# Nanobody variants against a bacterial deaminase

The target is a bacterial CMP/dCMP-type deaminase domain-containing protein.

Target sequence: MNQAEQDNHWLKQTLNLSQAAVDAGNHPFGALLVIDNKQVLKAENTVNSCHDATRHAEMNLVSQACQNLSESQRKEAVLYTSTEPCAMCAGAIYWSGIKQVVYACSGSELNDIAGKSLICHSEDVFTGAVNPPSVRSTQSQLLIEQACEQHKKYWIEDWSCL

Starting nanobody, numbered sequentially rather than by an antibody scheme: QVQLVESGGGMVQPGGSLRLSCAASGFTFSDYNMSWVRRAPGKGPEWVSTILWDEGRTYYADSVKGRFTISRDNAKNTLYLQMNSLKPEDTALYYCARKDGGYQPAIGKAYWGQGTQVTVSS

The predicted pose of the binder on its target:
């Protein structure tokens, strides 16, 4: 499997985690950590269930990685996430020593769908940093659309709270 | 404090038109996506339409596409819904609504007004 096929395989799994977060009453965000093309950790957004605004999927994932994996394992890992990390999560990823980040839905698109919040992209956080992680998106327009559609369904179309 | 006040509802015959307005106050209107949501008698809420904060992109429920047009005027803090070719099935209480999102918040919040009644009957 080439890199693009691997990226798409793992990003599809982050969309499943994103939906699982929603099913558990949280926000639609999921993340995975992969070493040697094997999933070693997974995480979901738990902001609502933990009553903690910092419990983004990437924060939960990075905390687990720092606690359970060696520095050399984190350096080898690829972090896959359904949506581009926010500025908080990008900083956490930087300090963790994880060197590769792959996402499906961009932060700019999320801000459009769900409303303005932090408008800083992960690349902005990494600009000028010493030895920053690489960040890439999928080349699959279908997968980008599927990731963004989860956000549209959650942030735009679901008014069951009314 | 967030306030959303809908107006422009009324009674109209099938095929008619109405224009709903929503006056917003207590927040920076131009930072938020805005929605119309309706509730028919004895039914749960049904999403109608959303317009993004940048006045650019709009989304519509399939049941209203081609008949309804959402718009906003960020300078006037006002949301609009132009409803054409109205049907009896459009009869509902229409709410102007805001739902917070993005990388935040810690607890999702939604705000809506008192609603304005639209009744389509012959």
């Amino acid at each position: 499997m080439n890199q693009a096929e691997q990226d798409n395989h793992w990003l599809k799994q982050t969309l499943n985690l994103s939906q699982a977060a929603v099913d558990a009453g949280n926000h639609p965000f999921g993340a995975l950590l992969v070493i040697d093309n094997k999933q070693v950790l997974k995480a979901e957004n738990t902001v609502n269930s933990c009553h903690d605004a910092t419990r983004h999927a990437e924060m939960n994932l990075v905390s687990q990685a720092c606690q359970n994996l060696s520095e050399s394992q984190r350096k080898e890992a690829v972090l896959y996430t359904s949506t581009e990390p926010c500025a908080m999560c990008a900083g956490a990823i930087y300090w963790s020593g994880i060197k590769q980040v792959v996402y499906a839905c961009s932060g700019s698109e999320l801000n459009d769908i769900a409303g303005k919040s932090l408008i800083c992209h992960s690349e902005d956080v990494f600009t000028g940093a010493v030895n920053p992680p690489s960040v890439r998106s999928t080349q699959s327009q279908l997968l980008i659309e599927q990731a963004c559609e989860q956000h549209k369904k959650y942030w735009i179309e679901d008014w069951s709270c009314l | 404090q967030v306030q959303l006040v809908e107006s422009g509802g009324g009674m109209v015959q099938p095929g008619g038109s109405l224009r709903l307005s929503c006056a917003a106050s207590g927040f920076t209107f131009s930072d938020y996506n805005m929605s119309w949501v309706r509730r028919a008698p004895g039914k749960g809420p049904e999403w109608v339409s959303t317009i993004l904060w940048d006045e650019g992109r709009t989304y519509y429920a399939d049941s209203v596409k081609g008949r309804f047009t959402i718009s906003r005027d960020n300078a006037k803090n006002t949301l609009y819904l132009q409803m054409n070719s109205l049907k009896p099935e459009d009869t509902a209480l229409y709410y102007c609504a805001r739902k917070d999102g993005g990388y935040q918040p810690a607890i999702g919040k939604a705000y809506w007004g008192q609603g304005t009644q639209v009744t389509v009957s012959s």

Every structure and binding outcome described here is a computed prediction, not a measurement.

## Around the target's Trp155 and Trp159

Round 1. Should I expect W53Y with K99F to leave binding intact, or change it?

Result: Change it, much for the worse, according to the prediction. In CDR2, Tyr53 still lies against target Lys116 and adds a hydrogen bond to target Asp112. In CDR3, Phe99 still touches target Trp155 and Trp159 but cannot make lysine's hydrogen bonds to the backbone of target Tyr154 and Asp158. Binder Tyr103 also loses contacts. The missing bonds are a plausible cause, though the two substitutions are not separated.

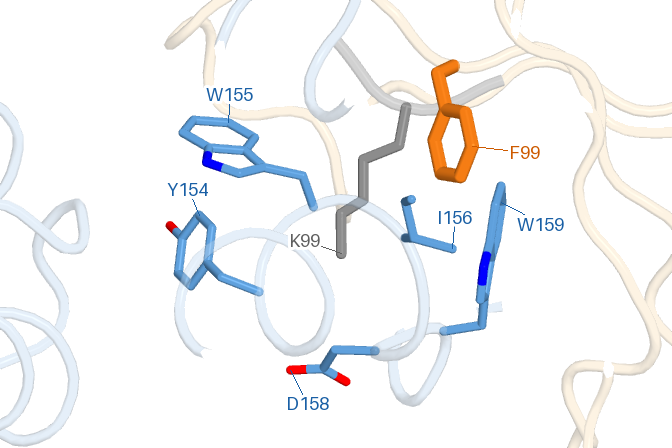
K99F beside target Tyr154, Trp155, Asp158 and Trp159, with the old side chain gray, the new one orange and target residues blue. Each close-up shows one of several predicted models, with close polar atoms joined by dashes; the text follows the consensus of the predictions, so the two can differ.

Round 2. Is the variant with S35I and R98K predicted to be the better binder?

Result: No, it is predicted to be far worse. In the starting design, still the incumbent, Ser35 of CDR1 sits against target Trp159, which Arg98 of CDR3 only grazes. A branched isoleucine might crowd that ring, but the variant cannot be placed reliably on the target, so there are no new contacts to explain the loss.

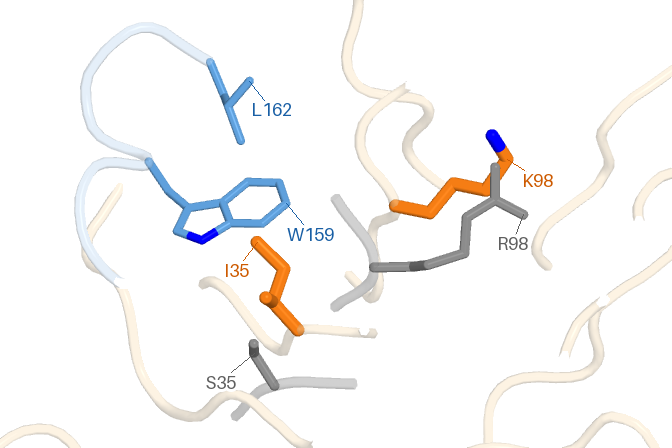
S35I and R98K with target Trp159 and Leu162.

Round 3. Does I107G with G108L undermine what the incumbent already does well?

Result: No, it builds on it, with better predicted binding, and both substitutions carry forward. Previously, neither CDR3 position held a steady contact. Now the Gly107 backbone hydrogen-bonds to target Asn48, and Leu108 nestles against target Tyr154, Trp155 and Leu162. Leucine suits that hydrophobic patch, and glycine may let the loop bend into place, so either could contribute.

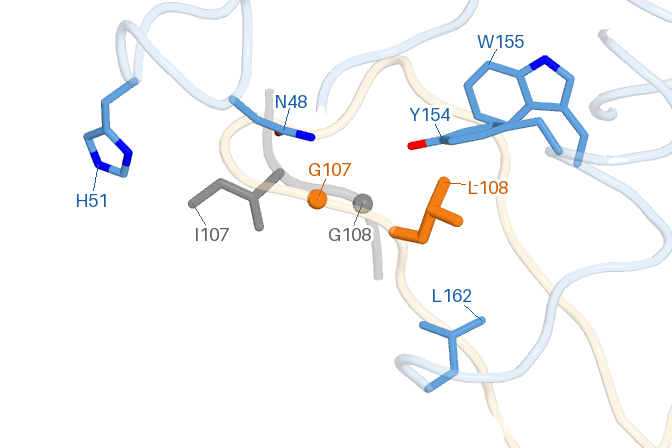
I107G and G108L with target Asn48, Tyr154, Trp155 and Leu162.

## Binder positions 57 and 99 and their neighbours

Round 4. What happens to binding when the binder carries R57N?

Result: Binding is predicted to deteriorate. Arg57 in CDR2 forms salt bridges with Glu109 and Asp112 on a target helix. Asparagine, shorter and neutral, makes no lasting contact. A few gains in CDR3 apparently do not make up for the lost charge pairing.

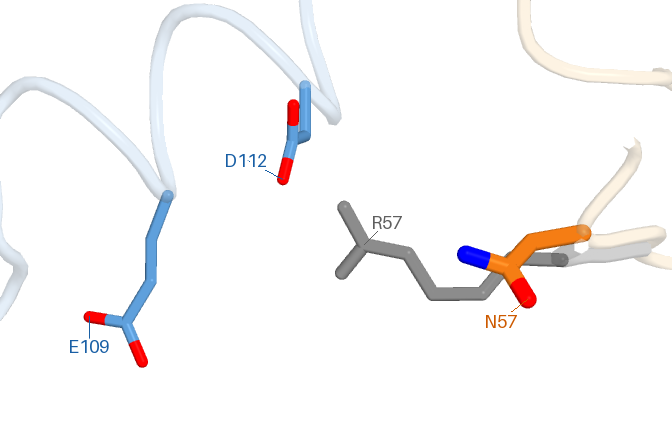
R57N with target Glu109 and Asp112.

Round 5. Can I order K99Y with G101N without worrying about losing binding?

Result: No, predicted binding drops sharply. The incumbent's Lys99 hydrogen-bonds to the backbone of target Tyr154, Trp155 and Asp158, whereas Tyr99 only rests on target Trp159. Asn101, also in CDR3, loses the backbone hydrogen bond that glycine makes with target Ala114. Either loss could matter.

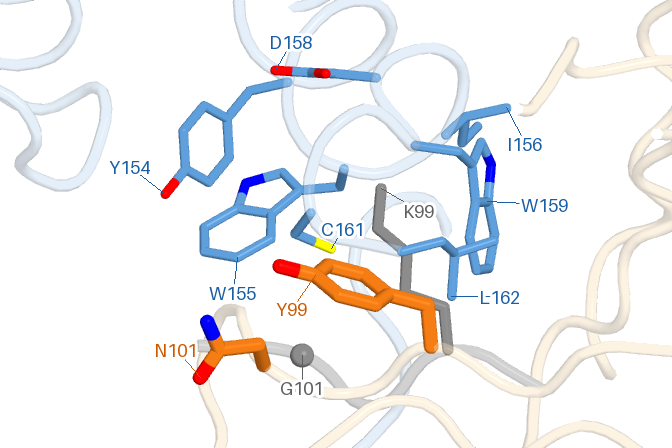
K99Y and G101N with target Tyr154, Trp155, Asp158 and Trp159.

Round 6. Should I expect R57Y with G102V to leave binding intact, or change it?

Result: Expect a change for the worse. Binder Val102 fits against target Leu110, Ala114 and Trp155, where glycine hardly touched the target. Binder Tyr57, however, gives up both salt bridges and finds no steady partner, which may outweigh the added packing.

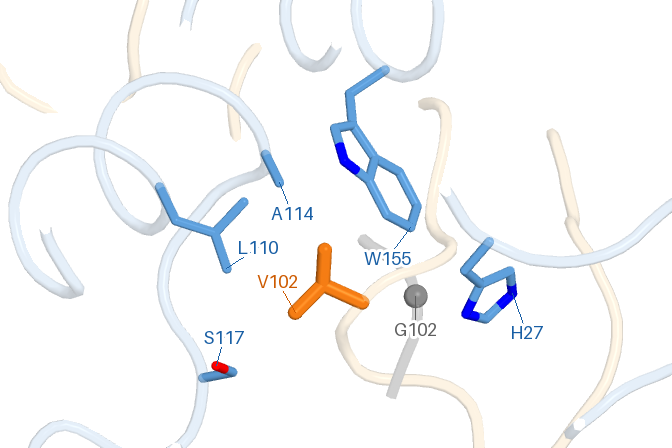
G102V with target Leu110, Ala114 and Trp155.

Round 7. Is the K99H variant predicted to be the better binder?

Result: No, it is predicted to be much worse. Histidine keeps the hydrogen bond to the backbone of target Trp155 but loses those to Tyr154 and Asp158. Binder Leu108 also comes off its hydrophobic patch. This single substitution suggests that lysine's reach and ammonium tip matter, perhaps also for holding CDR3 in position.

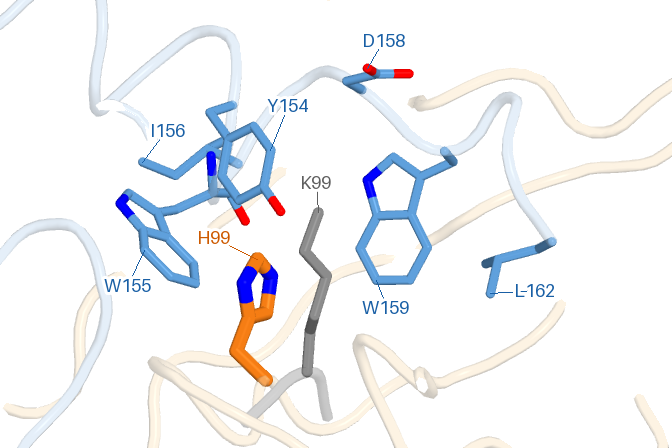
K99H with target Tyr154, Trp155, Asp158 and Trp159.

Round 8. Does R57Y alone undermine what the incumbent does well?

Result: Yes, it weakens predicted binding. The salt bridges to target Glu109 and Asp112 disappear, and the ring offers no stable contact in return. Both a small and a large neutral replacement now fall short, which points to arginine's charge. This substitution could also account for the decline in round 6.

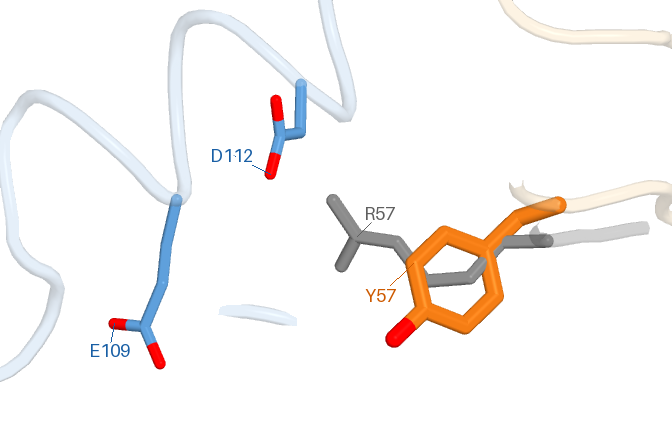
R57Y with target Glu109 and Asp112.

Round 9. What happens to binding when the binder carries L52M and K99I?

Result: Modelled binding deteriorates badly. In CDR2, Met52 only brushes target Asp112, against which leucine was packed. Binder Ile99 touches target Ala114, Ile156 and Trp159 but makes none of lysine's hydrogen bonds. The nanobody shifts, costing contacts at its Arg57 and Tyr59. The outcome fits a need for Lys99, though Met52 may share the blame.

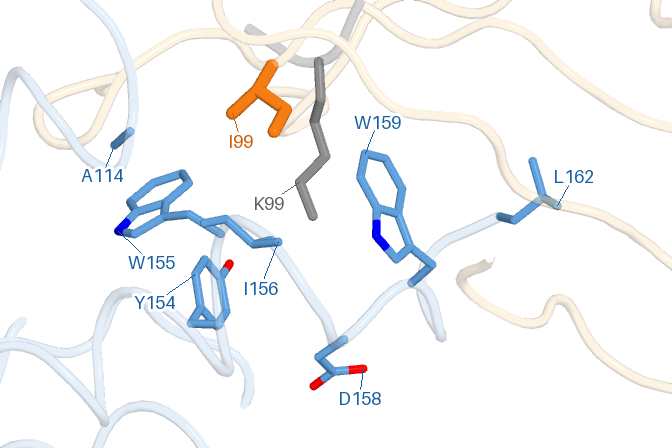
K99I with target Ala114, Tyr154, Ile156, Asp158 and Trp159.

Round 10. Can I order T50Y with R98V without worrying about losing binding?

Result: As far as the prediction goes, yes: binding holds about steady, and the incumbent stays. In CDR2, Tyr50 keeps threonine's contact with target Ile156 and adds a hydrogen bond to the backbone of target Ile113. Binder Val98, like arginine, only skims target Trp159. As the nanobody shifts, its Asn33 changes backbone partners and its Arg57 loses target Glu109, so gains and losses may cancel.

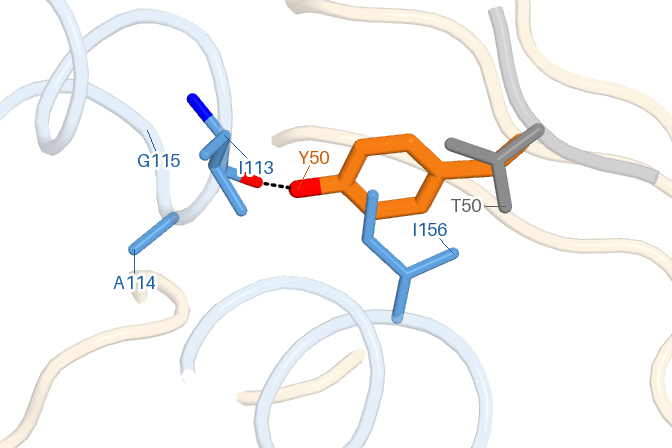
T50Y with target Ile113, Ala114 and Ile156.

## The target's Ala53 loop, Asp112 helix and C-terminal stretch

Round 11. Should I expect A106I to leave binding intact, or change it?

Result: Expect a change for the better, making this variant the incumbent. Ala106 in CDR3 had no steady contact in the previous incumbent, while isoleucine reaches target Val47, His51, Asp52 and Ala53. The larger side chain probably fills space that a methyl group leaves open. Binder Trp53 also gains a hydrogen bond to the backbone of target Asn111.

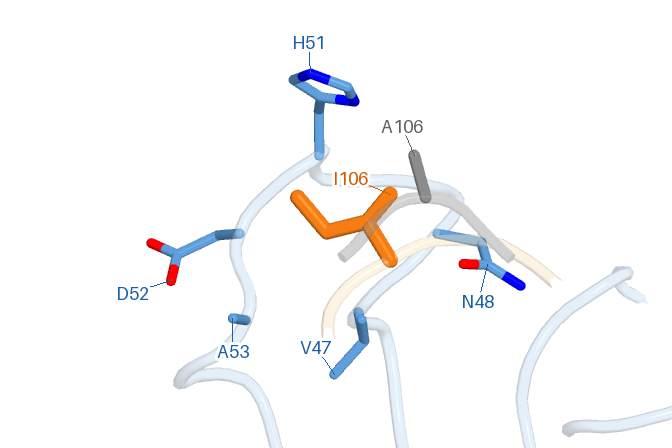
A106I with target Val47, His51, Asp52 and Ala53.

Round 12. Is the D54S variant predicted to be the better binder?

Result: Yes, it is predicted to be better, and Ser54 carries forward. Asp54 in CDR2 placed a negative charge beside the target's equally negative Asp112. Serine hydrogen-bonds to that residue instead, likely turning a repulsion into an attraction.

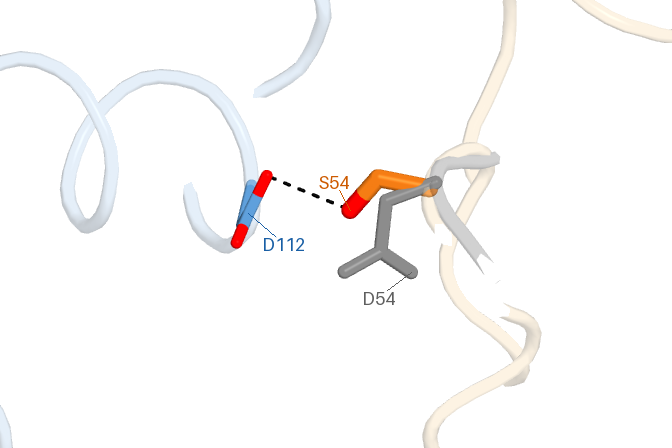
D54S with target Asp112.

Round 13. Does K99M undermine what the incumbent does well?

Result: Yes, computed binding is weaker. Methionine resembles lysine's flexible stem but lacks its charged tip. It keeps only the contact with target Trp159, and binder Leu108 and Ala110 lose some packing too. A similar shape seems insufficient without the hydrogen bonds to the target backbone.

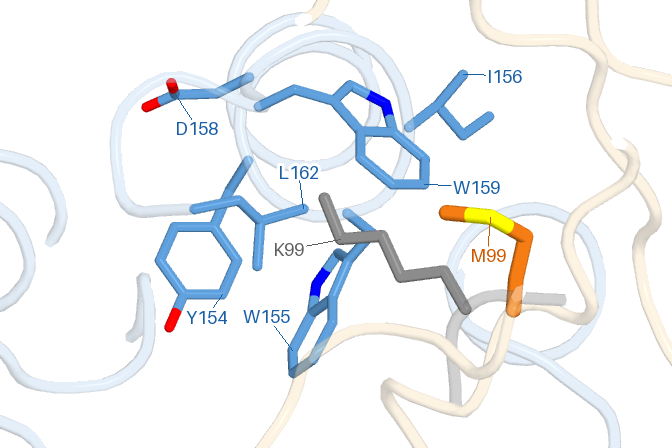
K99M with target Tyr154, Trp155, Asp158 and Trp159.

Round 14. What happens to binding when the binder carries S54H?

Result: Binding is expected to stay about level, and the incumbent keeps Ser54. Histidine preserves the hydrogen bond to target Asp112 and adds packing against it, with no clear benefit. Offering a hydrogen bond without a negative charge appears to matter more here than size.

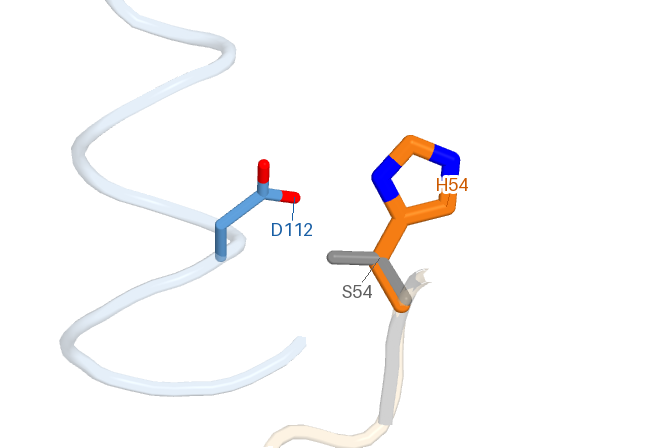
S54H with target Asp112.

Round 15. Can I order Y59S with A97D without worrying about losing binding?

Result: No, binding is predicted to fall steeply. Tyr59 in CDR2 lies against target Lys152 and Ile156, while serine scarcely reaches Ile156. Asp97 in CDR3 still touches target Trp159, but puts a charge where alanine offered a nonpolar surface. Binder Ile106 also loses target Ala53. Lost packing and a poorly solvated charge are both plausible causes.

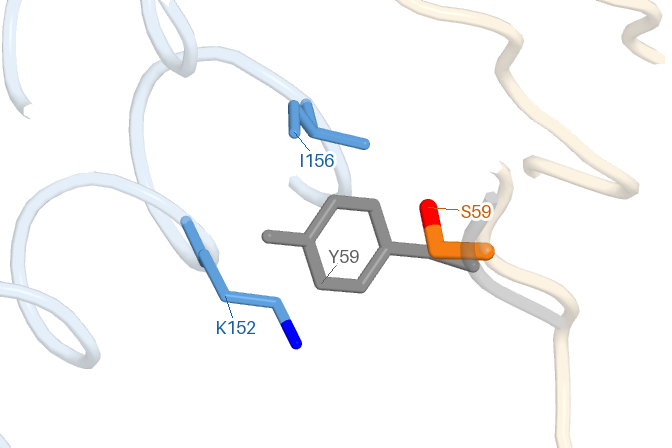
Y59S with target Lys152 and Ile156.

## The whole interface

The best design is the incumbent from round 12. It carries D54S, A106I, I107G and G108L, has a confidently modelled interface, and is predicted to bind far better than the start.

Final sequence: QVQLVESGGGMVQPGGSLRLSCAASGFTFSDYNMSWVRRAPGKGPEWVSTILWSEGRTYYADSVKGRFTISRDNAKNTLYLQMNSLKPEDTALYYCARKDGGYQPIGLKAYWGQGTQVTVSS

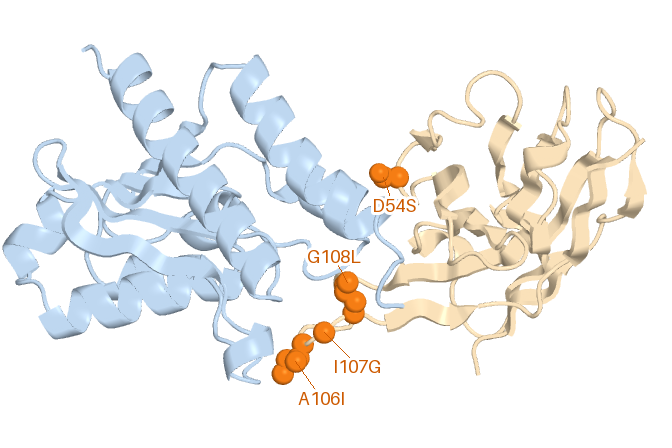
The final complex, with the target pale blue, the binder pale orange and the side chains that differ from the start as orange spheres.

The predictions favor lysine at binder position 99, bonded to the backbone of target Tyr154, Trp155 and Asp158. Facing the target's acidic Glu109 and Asp112, they favor arginine at 57 and a hydrogen-bond donor such as serine or histidine at 54. In CDR3, they favor isoleucine at 106 against the target's Ala53 loop, and glycine at 107 paired with leucine at 108, which covers target Tyr154 and Trp155.

They argue against aromatic or aliphatic replacements for binder Lys99, neutral residues at 57 and a negative charge at 54. Keeping the binder's small Ser35 and Ala97 beside target Trp159, and its aromatic Tyr59 on target Lys152 and Ile156, also looks prudent, though that evidence comes only from paired substitutions.